The target is large ribosomal subunit protein bL25.

Target sequence: MKNYTFSVNAMYRKKRGTNNSRKIRLKNKFPSVIYGHEPRISIPITLDHDTVFHLQKNKNFYLKNIKIKINLDVYFVKIKNVQWHPFKQKLLHIDFIIINNNTII

Starting nanobody, numbered sequentially along the chain: QVQLVESGGGLVQAGGSLRLSCAASGSTSSIFAMGWYRQAPGKQRELVAAIFGYTYTNYADSVKGRFTLSRDNAKNTVYLQMNSLKPEDTAVYYCNVQSNSSYWGQGTQVTVSS

All structures described here, and all gains, losses and ties, are computed rather than measured.

## Variant 1: position 56

Q: The binder's Tyr56, in CDR2, rests against target Tyr12 and Pro44. What does isoleucine in place of Tyr56 do?

A: Predicted affinity is lower, so the starting design remains the parent sequence. Ile56 keeps the Tyr12 contact but loses Pro44. A branched aliphatic group may suit the target's tyrosine less well than a flat ring does.

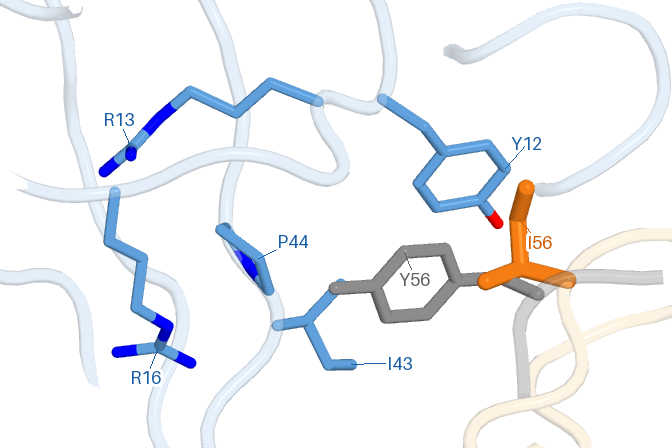
Isoleucine (orange) in place of Tyr56 (gray), with target residues including Tyr12 and Pro44 in blue. The close-ups each come from a single predicted structure, whose polar contacts are dashed; some don't hold up in repeat predictions, and the text doesn't count them.

## Variant 2: positions 56, 100 and 102

Q: Binder Tyr56 touches target Tyr12 and Pro44, while Asn100 and Ser102 in CDR3 hydrogen-bond to target His37 and Glu38, respectively. What happens with phenylalanine in place of Tyr56, aspartate in place of Asn100 and histidine in place of Ser102?

A: The variant ranks far worse. No reliable binding arrangement emerges, and the three effects cannot be separated.

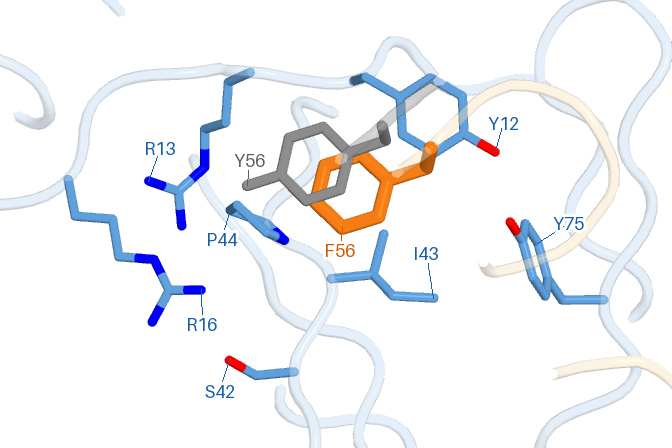
Phenylalanine in place of Tyr56, with target Tyr12 and Pro44.

## Variant 3: position 99

Q: The backbone of binder Ser99, in CDR3, hydrogen-bonds to target His37 and Asn102. How does glutamate in place of Ser99 fare?

A: Predicted affinity is essentially unchanged, and the change is not kept. The His37 bond survives while the Asn102 bond disappears, suggesting that the latter matters little.

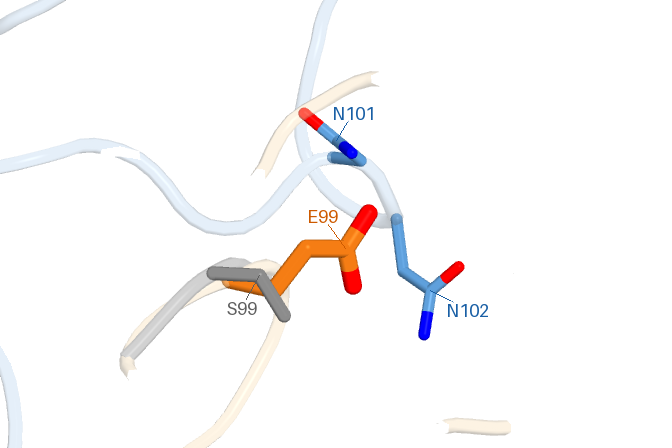
Glutamate in place of Ser99, with target Asn101 and Asn102.

## Variant 4: position 50

Q: Binder Ala50, in CDR2, makes no consistent contact with the target. What follows from leucine in place of Ala50?

A: The change is predicted to impair binding. The complex cannot be modelled with confidence, so contacts offer no explanation.

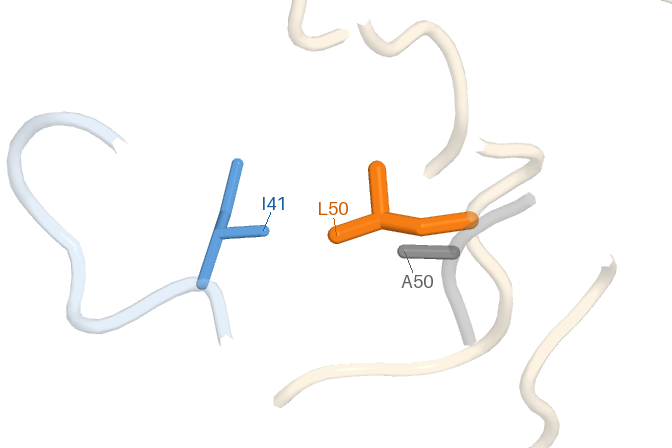
Leucine in place of Ala50, with target Ile41.

## Variant 5: position 99

Q: Binder Ser99 bonds through its backbone to target His37 and Asn102. What about threonine in place of Ser99?

A: The modelled interaction gets weaker. Thr99 loses those bonds and only grazes His37, which also loses contact with binder Phe32. Unlike glutamate, threonine branches next to the backbone, which may shift the loop.

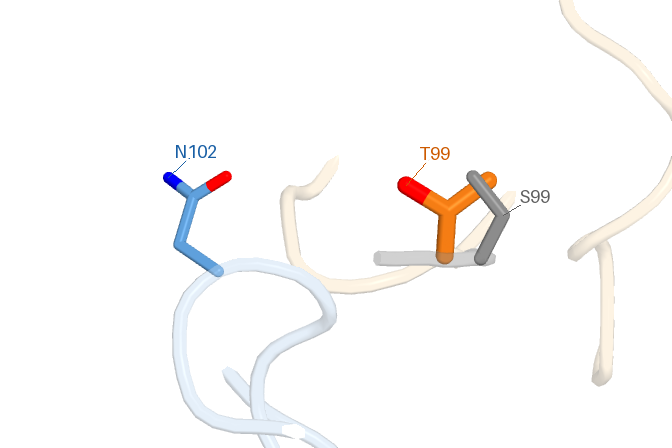
Threonine in place of Ser99, with target Asn102.

## Variant 6: position 53

Q: Binder Gly53, in CDR2, lightly brushes target Asp73 and Tyr75. What is the effect of aspartate in place of Gly53?

A: Predicted affinity is much lower. The binder's placement becomes uncertain, but crowding and charge repulsion from Asp73 are plausible causes.

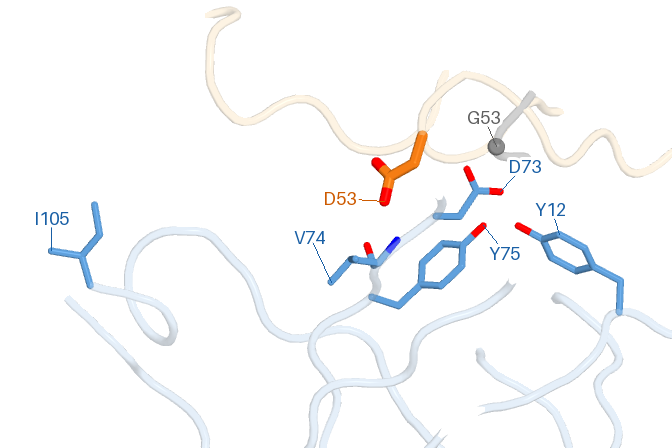
Aspartate in place of Gly53, with target Asp73 and Tyr75.

## Variant 7: position 53

Q: At the same binder position, just within reach of target Asp73 and Tyr75, what does leucine in place of Gly53 do?

A: It ranks worse than the parent sequence. Leu53 lies against both residues, but binder Phe32 loses target Tyr75, and binder Tyr54 loses its backbone bond to Asp73. A side chain here seems to displace its neighbours' interactions.

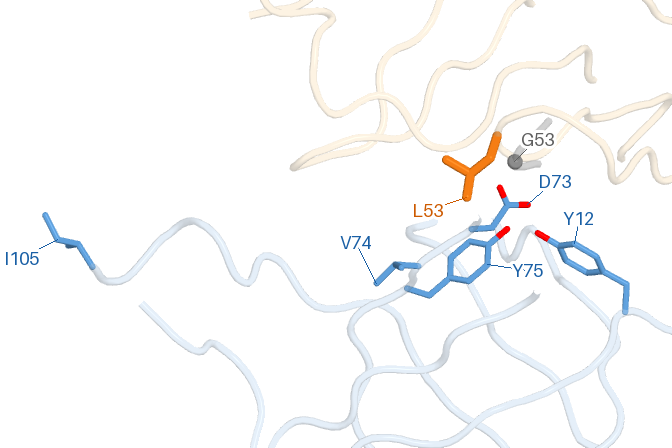
Leucine in place of Gly53, with target Asp73 and Tyr75.

## Variant 8: position 58

Q: Binder Asn58, in CDR2, has no regular partner on the target. How does glutamine in place of Asn58 compare?

A: Predicted affinity is higher, and this variant becomes the parent sequence. The longer Gln58 just reaches target Arg16, Ser42 and Pro44. Binder Trp104 gains packing and a hydrogen bond with target Glu38, while binder Arg45 approaches the like-charged target Arg40. Binder Tyr37 and Trp104 leave target Pro39, and binder Ser102 loses its bond to the Glu38 backbone. The gain may reflect this wider resettling as much as the added reach.

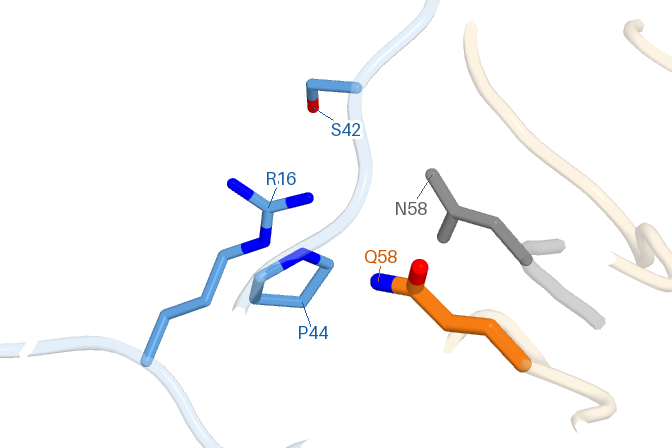
Glutamine in place of Asn58, with target Arg16, Ser42 and Pro44.

## Variant 9: position 56

Q: Binder Tyr56 now lies against target Tyr12 and Lys14 and hydrogen-bonds to the backbone of target Arg13. What happens with arginine in place of Tyr56?

A: The modelled interaction gets weaker. Arg56 retains Tyr12 and the Arg13 bond but loses Lys14, and binder Tyr37 moves from target Ile41 back to Pro39. Losing the ring, or putting positive charge near Lys14, may be responsible.

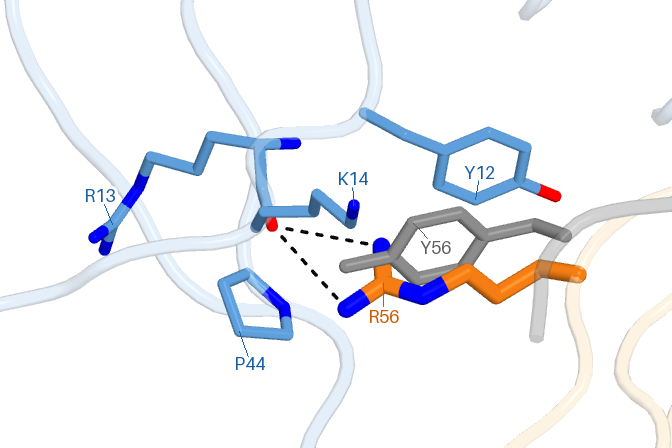
Arginine in place of Tyr56, with target Tyr12, Arg13 and Lys14.

## Variant 10: position 102

Q: In the parent sequence, binder Ser102 sits against target Glu38 and hydrogen-bonds to it. What does leucine in place of Ser102 do?

A: It is predicted to impair binding severely. Leu102 touches target His37 and Glu38, but its side chain cannot hydrogen-bond. Binder Thr55 gains bonds to target Asp73, while binder Phe32 and Gly53 lose their hold on target Tyr75. Extra nonpolar contact apparently cannot replace the hydroxyl.

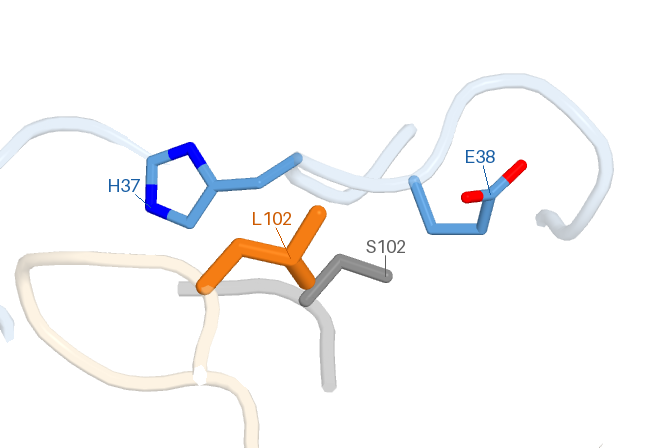
Leucine in place of Ser102, with target His37 and Glu38.

## Variant 11: position 100

Q: Binder Asn100 uses its backbone to bond with target His37. How does glutamate in place of Asn100 fare?

A: It ranks about level with the parent sequence, which is retained. Glu100 makes the same bond, probably because a backbone interaction asks little of this side chain.

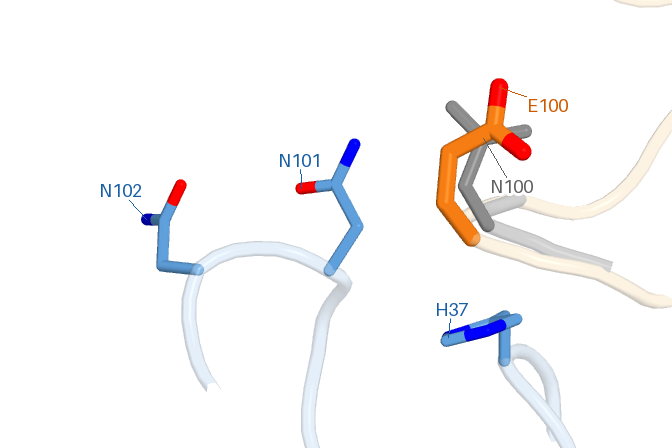
Glutamate in place of Asn100, with target His37, Asn101 and Asn102.

## Variant 12: position 56

Q: Binder Tyr56 contacts target Tyr12 and Lys14 and bonds to the Arg13 backbone between them. What does phenylalanine in place of Tyr56 do alone?

A: The change is predicted to improve binding and is carried forward. Phe56 gives up the hydrogen bond but nestles against target Tyr12, Arg13, Lys14 and Pro44, while binder Tyr54 gains contact with target Leu72. The ring seems to matter more than the hydroxyl. This casts suspicion on the other changes in variant 2, although its parent sequence differs.

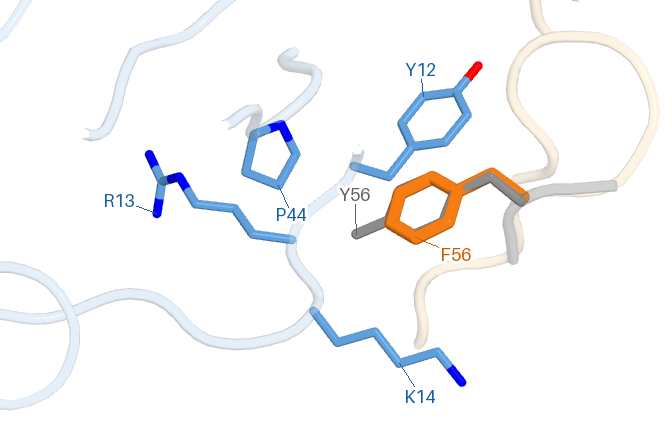
Phenylalanine in place of Tyr56, with target Tyr12, Arg13, Lys14 and Pro44.

## Variant 13: positions 55, 56 and 57

Q: Binder Phe56 meets target Tyr12, Arg13, Lys14 and Pro44, while its flanking threonines have no lasting target contacts. What follows from serine in place of Thr55, histidine in place of Phe56 and isoleucine in place of Thr57?

A: The modelled interaction gets stronger, and all three changes enter the parent sequence. His56, still aromatic, touches only Tyr12, and neither Ser55 nor Ile57 steadily engages the target. The contacts do not explain the gain, and no single change can be credited.

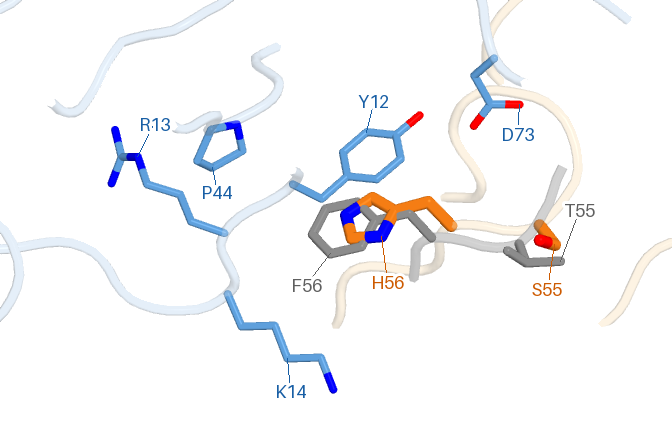
Histidine in place of Phe56 and serine in place of Thr55, with target Tyr12, Pro44 and Asp73.

## Variant 14: position 102

Q: Binder Ser102 still touches and hydrogen-bonds to target Glu38. What about valine in place of Ser102?

A: Predicted affinity is far lower. Val102 contacts target His37 instead of Glu38. Binder Phe52 gains target Ile41, but binder Phe32, Arg45 and Gly53 lose interactions with target His37, Arg40 and Tyr75, respectively. As with leucine, the missing hydroxyl is a likely cause.

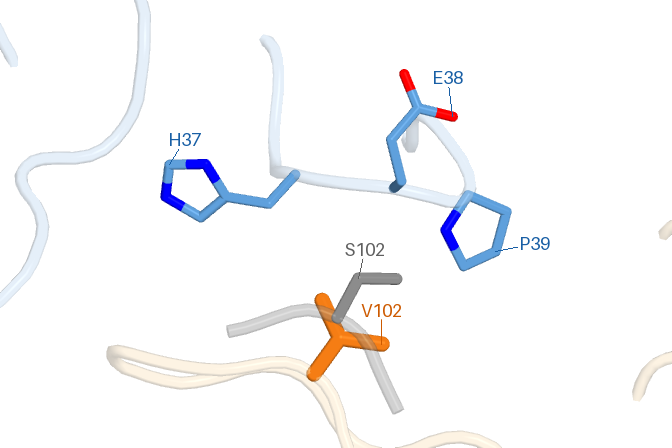
Valine in place of Ser102, with target His37, Glu38 and Pro39.

## Variant 15: positions 32, 54 and 99

Q: Binder Phe32, in CDR1, lies against target His37, Tyr75 and Ile98. Binder Tyr54 touches target Leu72, and the backbones of binder Tyr54 and Ser99 bond to target Asp73 and His37, respectively. What happens with methionine in place of Phe32, asparagine in place of Tyr54 and alanine in place of Ser99?

A: This combination ranks far worse. It yields no dependable model of the complex. Removing two interface rings may be costly, but the individual effects are unresolved.

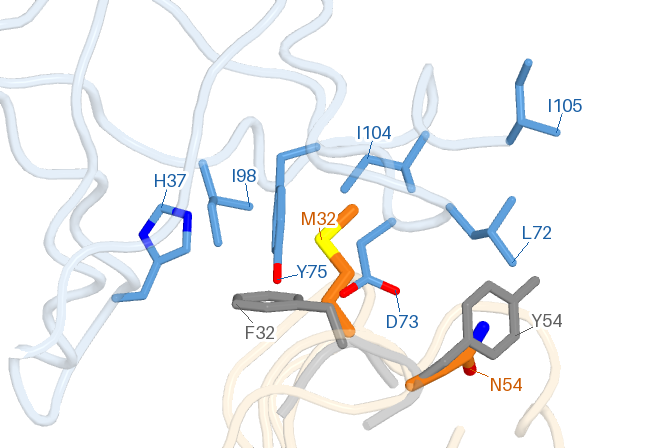
Methionine in place of Phe32 and asparagine in place of Tyr54, with target His37, Leu72, Asp73 and Tyr75.

## Variant 16: position 52

Q: Binder Phe52, in CDR2, rests on target Ile43. How does methionine in place of Phe52 compare?

A: The modelled interaction gets much weaker. Met52 reaches both target Ile41 and Ile43, yet the framework contacts shift: binder Tyr37 leaves Ile41 and, with Trp104, returns to target Pro39, while binder Arg45 leaves target Arg40. A rigid ring may support this interface in a way that a flexible chain cannot.

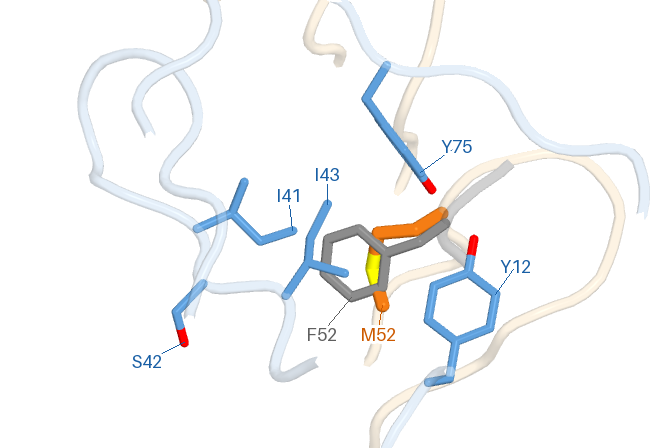
Methionine in place of Phe52, with target Ile41 and Ile43.

## Variant 17: positions 52, 54 and 102

Q: Binder Phe52 meets target Ile43, Tyr54 meets target Leu72 and Asp73, and Ser102 bonds to target Glu38. What comes of histidine in place of Phe52, phenylalanine in place of Tyr54 and lysine in place of Ser102?

A: Together they are predicted to impair binding greatly. The binder has no clear placement. The earlier single changes make positions 52 and 102 plausible culprits, but neither is isolated here.

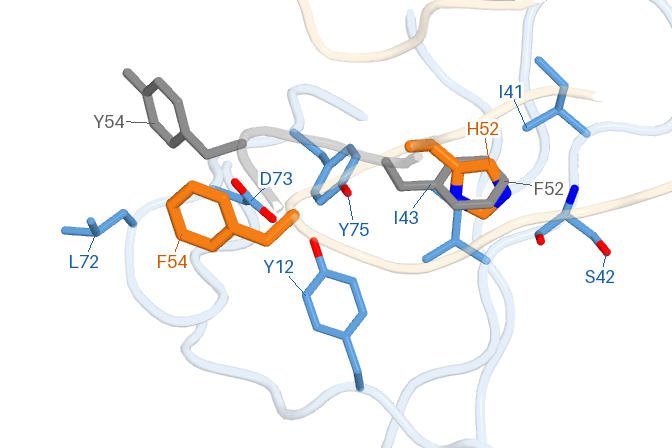
Histidine in place of Phe52 and phenylalanine in place of Tyr54, with target Ile43, Leu72 and Asp73.

## Variant 18: position 101

Q: Binder Ser101, in CDR3, only skims target His37. What does alanine in place of Ser101 do?

A: Predicted affinity stays about the same, and the parent sequence stands. Ala101 makes the same faint contact, so this hydroxyl appears dispensable.

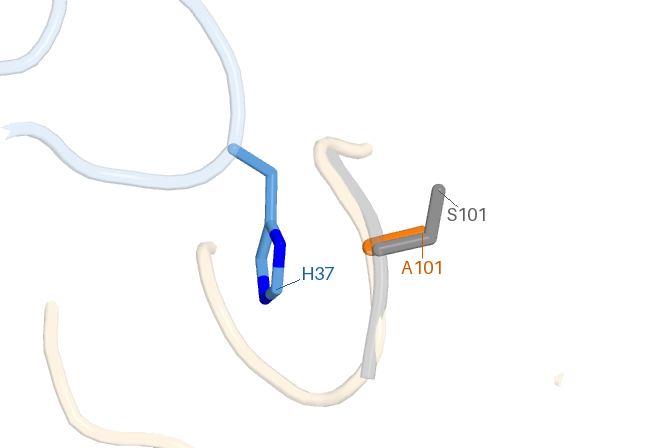
Alanine in place of Ser101, with target His37.

## What the predictions favor

Variant 13 is the best design overall. It carries Ser55, His56, Ile57 and Gln58, ranks far better than the start and has a confidently predicted interface.

Final sequence: QVQLVESGGGLVQAGGSLRLSCAASGSTSSIFAMGWYRQAPGKQRELVAAIFGYSHIQYADSVKGRFTLSRDNAKNTVYLQMNSLKPEDTAVYYCNVQSNSSYWGQGTQVTVSS

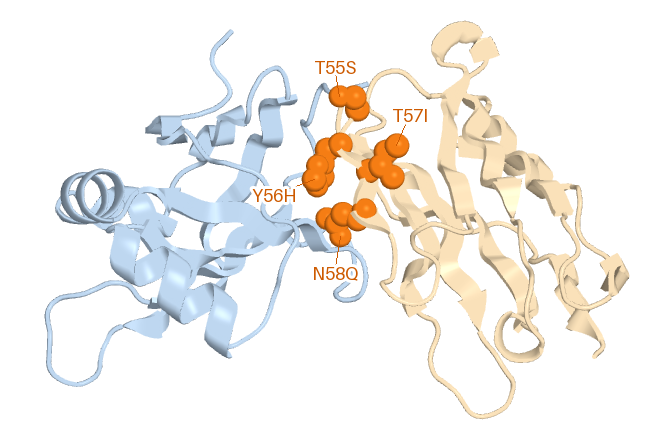
The final complex, with the target pale blue, the binder pale orange and side chains that differ from the start as orange spheres.

The predictions favor aromatic binder residues across much of the site: Phe32 against target His37, Tyr75 and Ile98, Phe52 against target Ile43, and Tyr54 against target Leu72, although only Phe52 is tested alone. At binder position 56, beside target Tyr12, they favor phenylalanine, or histidine together with Ser55 and Ile57. At position 58, glutamine reaches target Pro44 and is preferred to asparagine.

They also favor keeping the polar contacts. Binder Ser102 and Trp104 hydrogen-bond to target Glu38, binder Gln98 and Ser99 to target His37, and the backbones of binder Gly53 and Tyr54 to target Tyr75 and Asp73, respectively. The binder tolerates glutamate at 99 or 100 and alanine at 101, without predicted benefit.

The binder changes to avoid, on this evidence, are added bulk at 50 or 53, methionine at 52, isoleucine or arginine at 56, threonine at 99, and nonpolar replacements for the small, hydrogen-bonding Ser102.